Designing a minibinder for the beta subunit of 2-oxoglutarate ferredoxin oxidoreductase

This site, on the beta subunit of bacterial 2-oxoglutarate ferredoxin oxidoreductase, poses a mixed chemical problem. A 65-residue minibinder must cover greasy helical surface, satisfy the backbone hydrogen bonds of a strand edge and accommodate charged arginines nearby. Every structure and effect described here comes from a computer model's judgment of the interface, not from measurement.

Target sequence: MGTAKDYSNQTTPTWCPGCGDFSVLRSLQAAAAHLDIEPHNLAVVSGIGCSGRISGYMNAYGFHSIHGRSLPVAQSIKLVNPKLTVVASGGDGDGFAIGTAHTIHAFRRNIDMTYIVMNNQIYGLTKGHTSPLSQTGFVTKSTPYGSIETPIKPGILALAAGATFVAQGFSAYQDQLVDIIIKAIQHKGFSFINVFSPCVTFNKTNTYQWFRDHLVNLDDEPNHAIGDFQKAMNKYIETDGLFTGILYQNTNPDYYSKLPGERGTSVVEQDLDIRHKFDELMEDFM

Starting binder: GLKDILTKTELKLVYLIARVLKKYLPKKNLKQVDVFFEPTDSDDPDDDNVTLLVIDKDGNEEIFN

A model of the two together, with the target as the first chain:
């Protein structure tokens, strides 16, 4: 039986004091401990930004990718070795600005991995610039009169792209966030978790108290049905995307069950001595 | 096969990650992999050059490309 400490390493996180990303890190560690996932069976993929550094702070296989590419890397890890638990993380700019195309493909491919977006509504370490998730009118150095763009609605985008697990968390509701991550890892498909992670340094509008005042906890909503696509879409609209909990989950077949060829058998699982088959696959491609 | 589903960049990732995991997972000696993407002459993001920098638990480095 493991504890969250088993997933810590010697590297001290360099986030600003009070950053919600500390809670996201601790929640992932607690979820992995609850699921008894050995550190050598866990792969964590992060981008290069401040929000993306989770892979560097965990005792697990750390993969560190350029901004916007963490999902292709995570996908490749899972395709190579489906016995690994794969978690990708990044900031909202990583997933919904530079990486939007990869994010949409990840939603529709439904590979068994978990994607956690640390949504602080600021372009991470870009000195307080707006992100695609910033609310209209949000004032920054680059938008001194307020943002004029309509924010992306990540849960609507995920549902429209065919995601099979869509949830939101709040870094201050750590017990609920741990439960969501556990269920996302147990989900047999691609799991998307948008986590409100306040950036107390750069976002003076969307504070912890602001979120407490506006978030609807779906666990307290008696009419919410996670398996109903239409109701999930309506709930997102009703709450204006300001909710915590699992919005939607279904059990569409995962990527491996849809893969043509040798049914249900991974490339790596079949033969540790099949390196020549990998080389032949790559040569046929090229 | 995978050629019909994945981009060239994605196939390069699968190949390189397979090589890394095959070498390092049995030893439980993998600490971190840094992944780099660089444009080819085509400047097509679906056909980037991919390089992996592997760092083991002792701090030794190895490049895969």
């Amino acid at each position: 039986m493991g504890t969250a400490k088993d997933y810590s390493n010697q590297t001290t996180p360099t986030w600003c004091p009070g950053c919600g990303d500390f809670s996201v890190l601790r929640s992932l560690q607690a979820a992995a401990a609850h699921l008894d996932i050995e550190p050598h069976n866990l792969a964590v993929v992060s981008g290069i930004g401040c929000s993306g550094r989770i892979s560097g702070y965990m005792n697990a296989y750390g993969f560190h990718s350029i901004h916007g590419r963490s999902l292709p890397v995570a996908q490749s890890i899972k395709l190579v070795n489906p016995k690994l638990t794969v978690v990708a993380s990044g900031g909202d700019g990583d997933g919904f600005a530079i990486g939007t195309a990869h994010t949409i493909h990840a939603f529709r491919r439904n590979i068994d991995m978990t994607y956690i977006v640390m949504n602080n509504q600021i372009y991470g370490l870009t000195k307080g610039h707006t992100s695609p998730l910033s609310q209209t009118g949000f004032v920054t150095k680059s938008t001194p009169y307020g943002s004029i763009e309509t924010p992306i609605k990540p849960g609507i985008l995920a549902l429209a792209a065919g995601a099979t697990f869509v949830a939101q968390g709040f870094s201050a509701y750590q017990d609920q966030l741990v439960d969501i991550i556990i269920k996302a890892i147990q989900h047999k498909g691609f799991s998307f978790i948008n986590v409100f992670s306040p950036c107390v340094t750069f976002n003076k509008t969307n504070t912890y108290q602001w979120f407490r005042d506006h978030l609807v906890n779906l666990d307290d909503e008696p009419n919410h049905a996670i398996g109903d696509f239409q109701k999930a879409m309506n709930k997102y609209i009703e709450t204006d995307g300001l909710f915590t909990g699992i919005l939607y989950q279904n059990t569409n077949p995962d990527y491996y069950s849809k893969l043509p060829g040798e049914r249900g058998t991974s490339v790596v699982e079949q033969d540790l001595d099949i390196r020549h088959k990998f080389d032949e696959l790559m040569e046929d491609f090229m | 096969g995978l050629k019909d589903i994945l981009t060239k960049t994605e196939l390069k990732l699968v190949y390189l990650i397979a090589r890394v995991l095959k070498k390092y997972l049995p030893k439980k000696n993998l600490k971190q992999v840094d992944v780099f993407f660089e444009p080819t002459d085509s400047d097509d993001p679906d056909d980037d050059n991919v390089t992996l920098l592997v760092i083991d638990k002792d701090g030794n480095e190895e490049i895969f490309n």

The starting binder lays its helix against the target's Pro72 to Val80 and pairs its first strand with the target's Gly62 and His64. Each mutant is compared with the parent, the best design so far. All edits are in the binder.

Problem: What does Leu2→Ile do in the binder's opening loop?

Solution: The edit is predicted to be neutral, and the parent stays. Leucine only grazes the target's Val267 and Leu281, and isoleucine is just as loosely placed by Leu79 and Phe285, so there seems little packing to disturb.

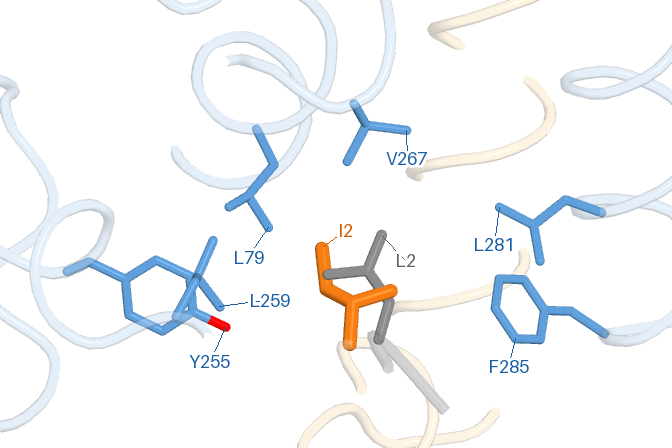
Leu2→Ile near the target's Leu79, Val267, Leu281 and Phe285, with the old side chain gray, the new one orange and target residues blue. Only one of the repeated predictions is pictured each time, with dashes for its possible hydrogen bonds; the discussion ignores those that don't recur across predictions.

Problem: How does Ile5→Arg fare in the same loop?

Solution: Predicted affinity is about unchanged, so the edit is not kept. Packing against the target's Tyr255 disappears, but the hydrogen bond to its Arg109 survives. That bond uses the binder's backbone, which may explain the tolerance.

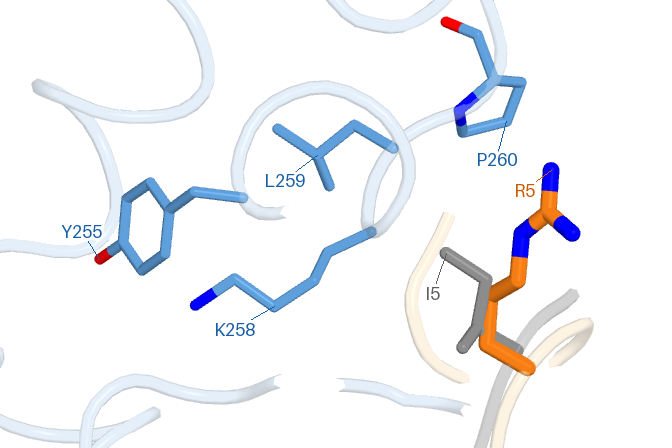
Ile5→Arg beside the target's Tyr255 and Leu259.

Problem: What follows from Lys3→Ser in the opening loop with Asp48→Trp in the second strand?

Solution: The pair is predicted to be tolerated, without displacing the parent. Ser3 gives up lysine's contacts with the target's Leu281 and Asp284. Trp48 replaces a salt bridge to the target's Arg69 with packing on it, perhaps an even trade, since aromatic rings sit well against arginine.

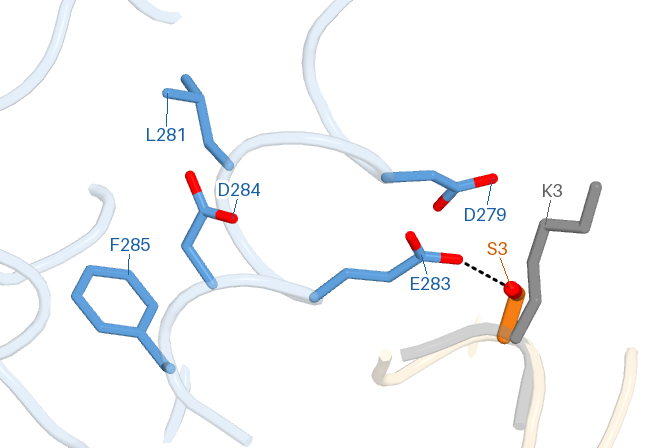
Lys3→Ser near the target's Leu281 and Asp284.

Problem: What happens when Lys3→Glu reverses the charge there?

Solution: There is no clear predicted gain or loss, and the parent remains. Glutamate still rests on the target's Leu281 but leaves Asp284, suggesting that lysine's contact with that acid contributes little.

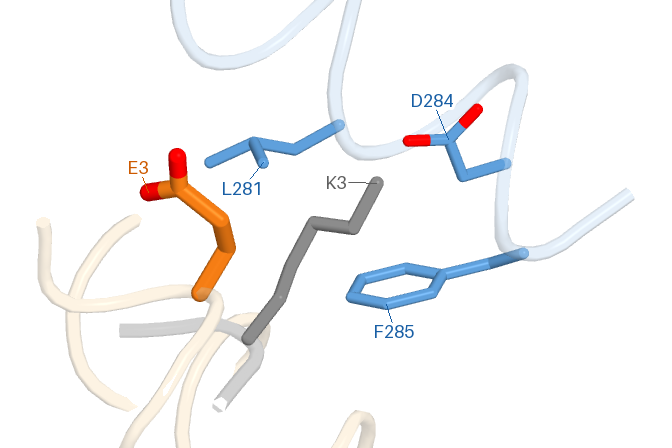
Lys3→Glu by the target's Leu281, Asp284 and Phe285.

Problem: What comes of Leu13→Phe in the helix with Lys28→Glu in the loop after it?

Solution: Predicted affinity falls sharply, and both edits are dropped. Phe13 still meets the target's Pro72 and Val73, and Glu28 still meets its His40. Elsewhere, binder Val14 and Ile17 add contacts, while Asp48 loses its salt bridge to the target's Arg69. These shifts do not explain so large a loss, and neither edit can be singled out.

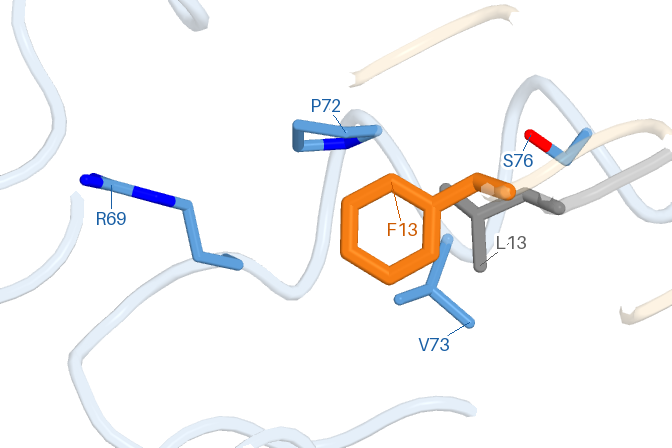
Leu13→Phe against the target's Pro72 and Val73.

Problem: How do Leu6→Tyr in the opening loop and Leu11→Thr in the helix act together?

Solution: The combination is computed to be unfavorable and is set aside. Tyr6 packs against the target's Gln75 and Arg109, which leucine only brushed. Thr11, shorter and more polar than leucine, loses the target's Phe285 and scarcely reaches Met282 and Met286. Losing that hydrophobic contact is a plausible cause, though the edits are not separated.

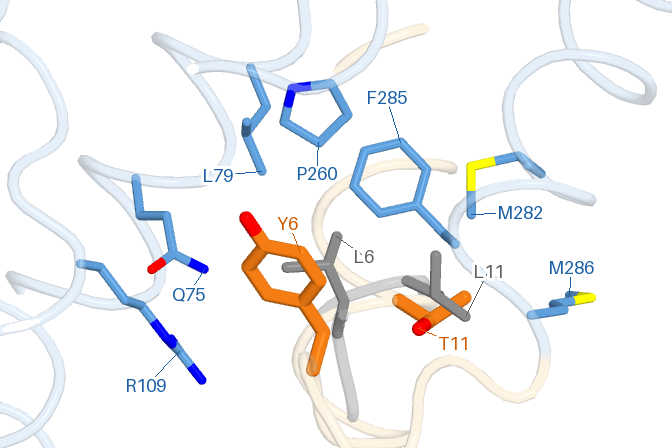
Leu6→Tyr and Leu11→Thr with the target's Gln75, Arg109, Met282 and Phe285.

Problem: What is the effect of Leu2→Thr with Val14→Trp in the helix?

Solution: The result is a predicted loss, so the parent stands. Thr2 has no lasting target contact. Val14 sits on the target's small Ser76, whereas tryptophan reaches Val80, Val267, Ile274, Lys277 and Phe278. Touching more residues need not mean fitting better: the ring may force its surroundings to adjust, although Thr2 could also contribute.

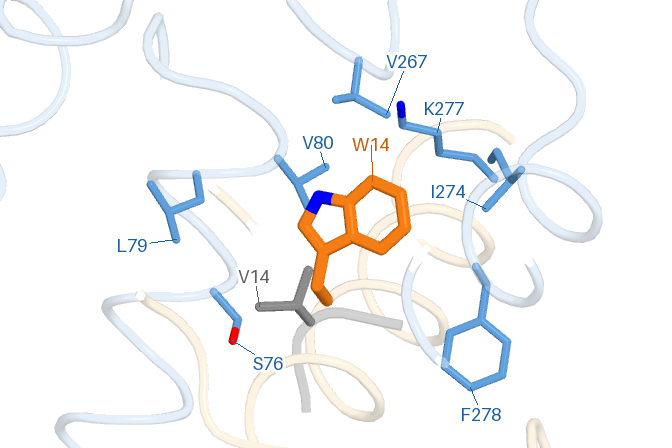
Val14→Trp among the target's Ser76, Val80, Ile274 and Phe278.

Problem: And Val14→Phe with Phe37→Pro in the first strand?

Solution: This mutant is predicted to be deleterious and is discarded. Phe14 makes a backbone hydrogen bond to the target's Ser76 and lies against Leu79, Val80 and Met282. Pro37 retains the target's Ile66 and Arg69 but loses Val73, and proline generally suits strands poorly. Both mutants with a ring at position 14 lose ground, hinting at limited room, but each carries a second edit.

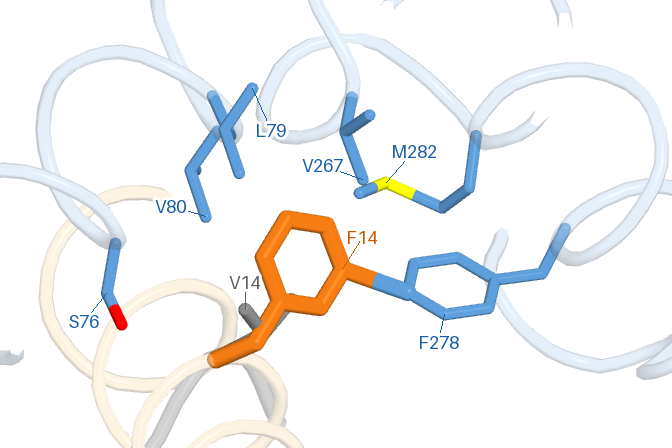
Val14→Phe near the target's Ser76, Leu79, Val80 and Met282.

Problem: What does one added carbon, Val33→Ile, do in the first strand?

Solution: Predicted affinity falls, and valine is retained. Isoleucine keeps the backbone bonds to the target's Gly62 and His64 and the packing on Phe63. However, binder Lys31 loses its backbone bond to Gly62, and binder Phe37 leaves the target's Ile66. The extra bulk may nudge the strand out of position.

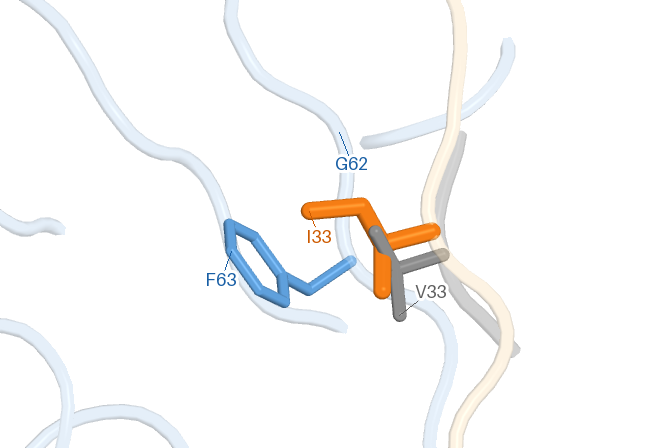
Val33→Ile beside the target's Gly62 and Phe63.

Problem: How does the helix respond to Ala18→Ile?

Solution: The edit is predicted to be severely damaging and is rejected. Alanine already touches the target's Val80 and Phe278, and isoleucine adds Val267. The likely reading is that a methyl group fills this space and a branched side chain crowds it.

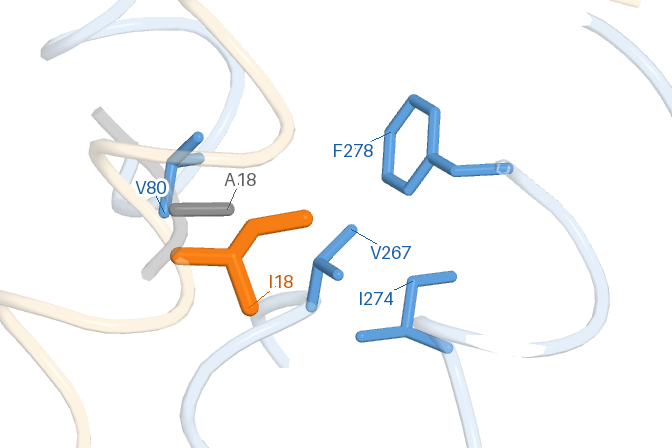
Ala18→Ile among the target's Val80, Val267 and Phe278.

Problem: What does Asp34→Trp do in the first strand?

Solution: Predicted affinity rises, and this mutant becomes the parent. Aspartate hardly reaches the target's His64, while tryptophan packs against both His64 and Ile48. The broad ring probably covers surface that the short, charged side chain leaves unused.

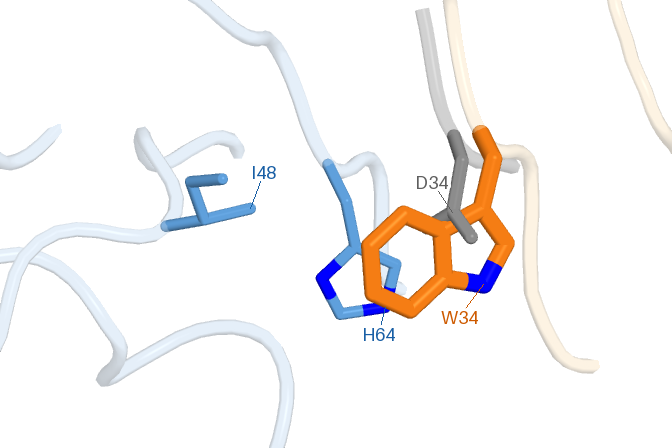
Asp34→Trp with the target's Ile48 and His64.

Problem: With Trp34 in place, what do Leu2→Val and Asp48→Glu bring?

Solution: Together they are predicted to be neutral, and neither is carried forward. Val2 settles on the target's Leu259 and Phe285, where leucine made only glancing contacts with Tyr255 and Leu259. Glu48 preserves the salt bridge to the target's Arg69, which apparently accepts either acid.

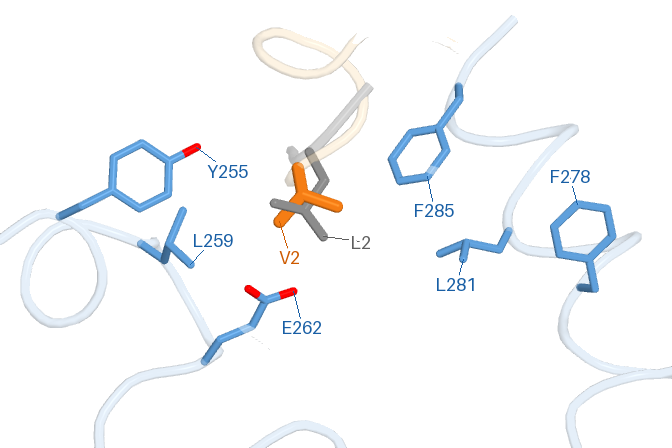
Leu2→Val near the target's Tyr255, Leu259 and Phe285.

Problem: What results from Leu25→Gln in the helix with Pro45→Glu in the loop between strands?

Solution: The pair is computed to be favorable and gives the new parent. Leu25 packs against the target's Tyr61 and Leu84; glutamine keeps Tyr61 and exchanges Leu84 for a hydrogen bond to Asn81. Glu45 has no stable contact, where proline skimmed the target's Arg69. Binder Leu2 and Ile5 also gain packing on the target's Pro260 and Leu259, respectively. An amide may suit the partly polar spot at position 25, but the credit belongs to the pair.

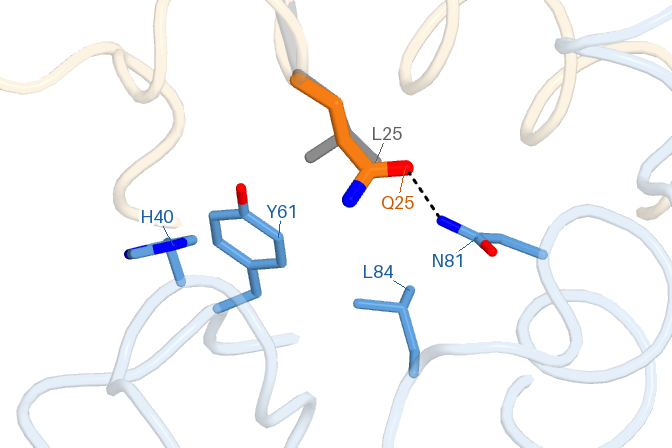
Leu25→Gln by the target's Tyr61, Asn81 and Leu84.

Problem: On this parent, what do the loop edits Lys3→Ser and Asn29→Lys do?

Solution: Predicted affinity holds about level, leaving the parent in place. Ser3 loses a faint contact with the target's Asp284, and Lys29 gains a backbone hydrogen bond to its Tyr61. Binder Gln25 adds hydrogen bonds to the target's His40 and Asn41, while binder Leu2 leaves its Pro260. These peripheral changes seem to count for little overall.

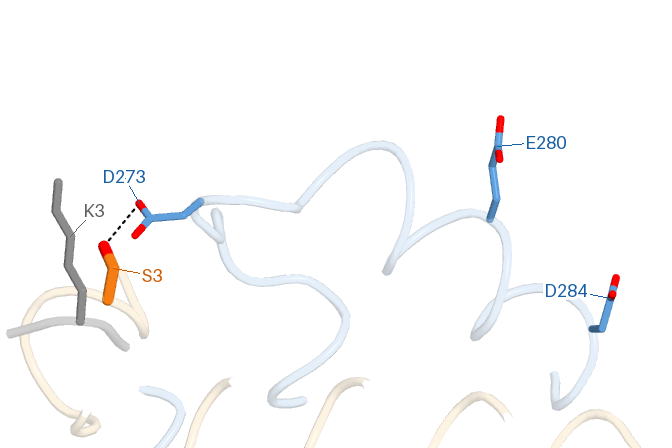
Lys3→Ser near the target's Glu280 and Asp284.

The best design carries Leu25→Gln, Asp34→Trp and Pro45→Glu. Its interface is modelled with confidence, and its predicted affinity exceeds that of the starting binder.

Final binder: GLKDILTKTELKLVYLIARVLKKYQPKKNLKQVWVFFEPTDSDDEDDDNVTLLVIDKDGNEEIFN

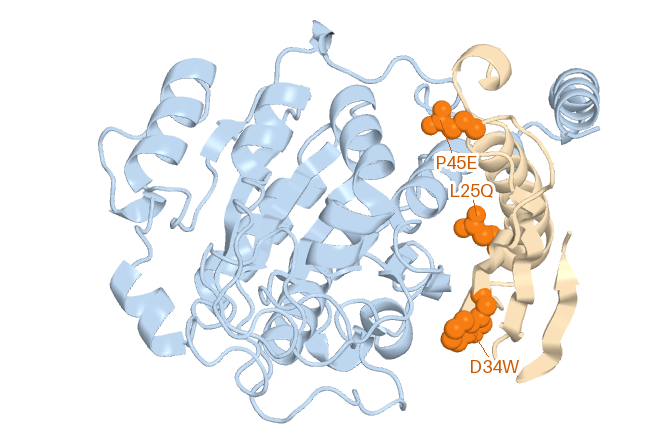
The whole final complex, with the target pale blue, the binder pale orange and side chains that differ from the start as orange spheres.

For this target, the predictions favor a closely fitted hydrophobic helix beside a paired strand. In the helix, binder Leu13, Val14, Ile17, Ala18 and Leu21 cover the target's Pro72 to Val80, and Leu11 reaches its Phe285. In the strand, binder Lys31, Val33 and Val35 supply backbone bonds to the target's Gly62 and His64, while Phe37 covers its Ile66, Arg69 and Val73. A large aromatic is favored at binder position 34, over the target's Ile48 and His64. Gln25, which bonds to the target's Asn81, is favored together with Glu45.

Binder acids meet the target's arginines, Glu10 at Arg109 and Asp46 and Asp48 at Arg69, although position 48 appears flexible, as do positions 2, 3 and 5. The predictions argue most directly against added bulk at Ala18 and Val33. On the weaker evidence of paired edits, they also discourage rings at 13 and 14, threonine at 11 and proline at 37.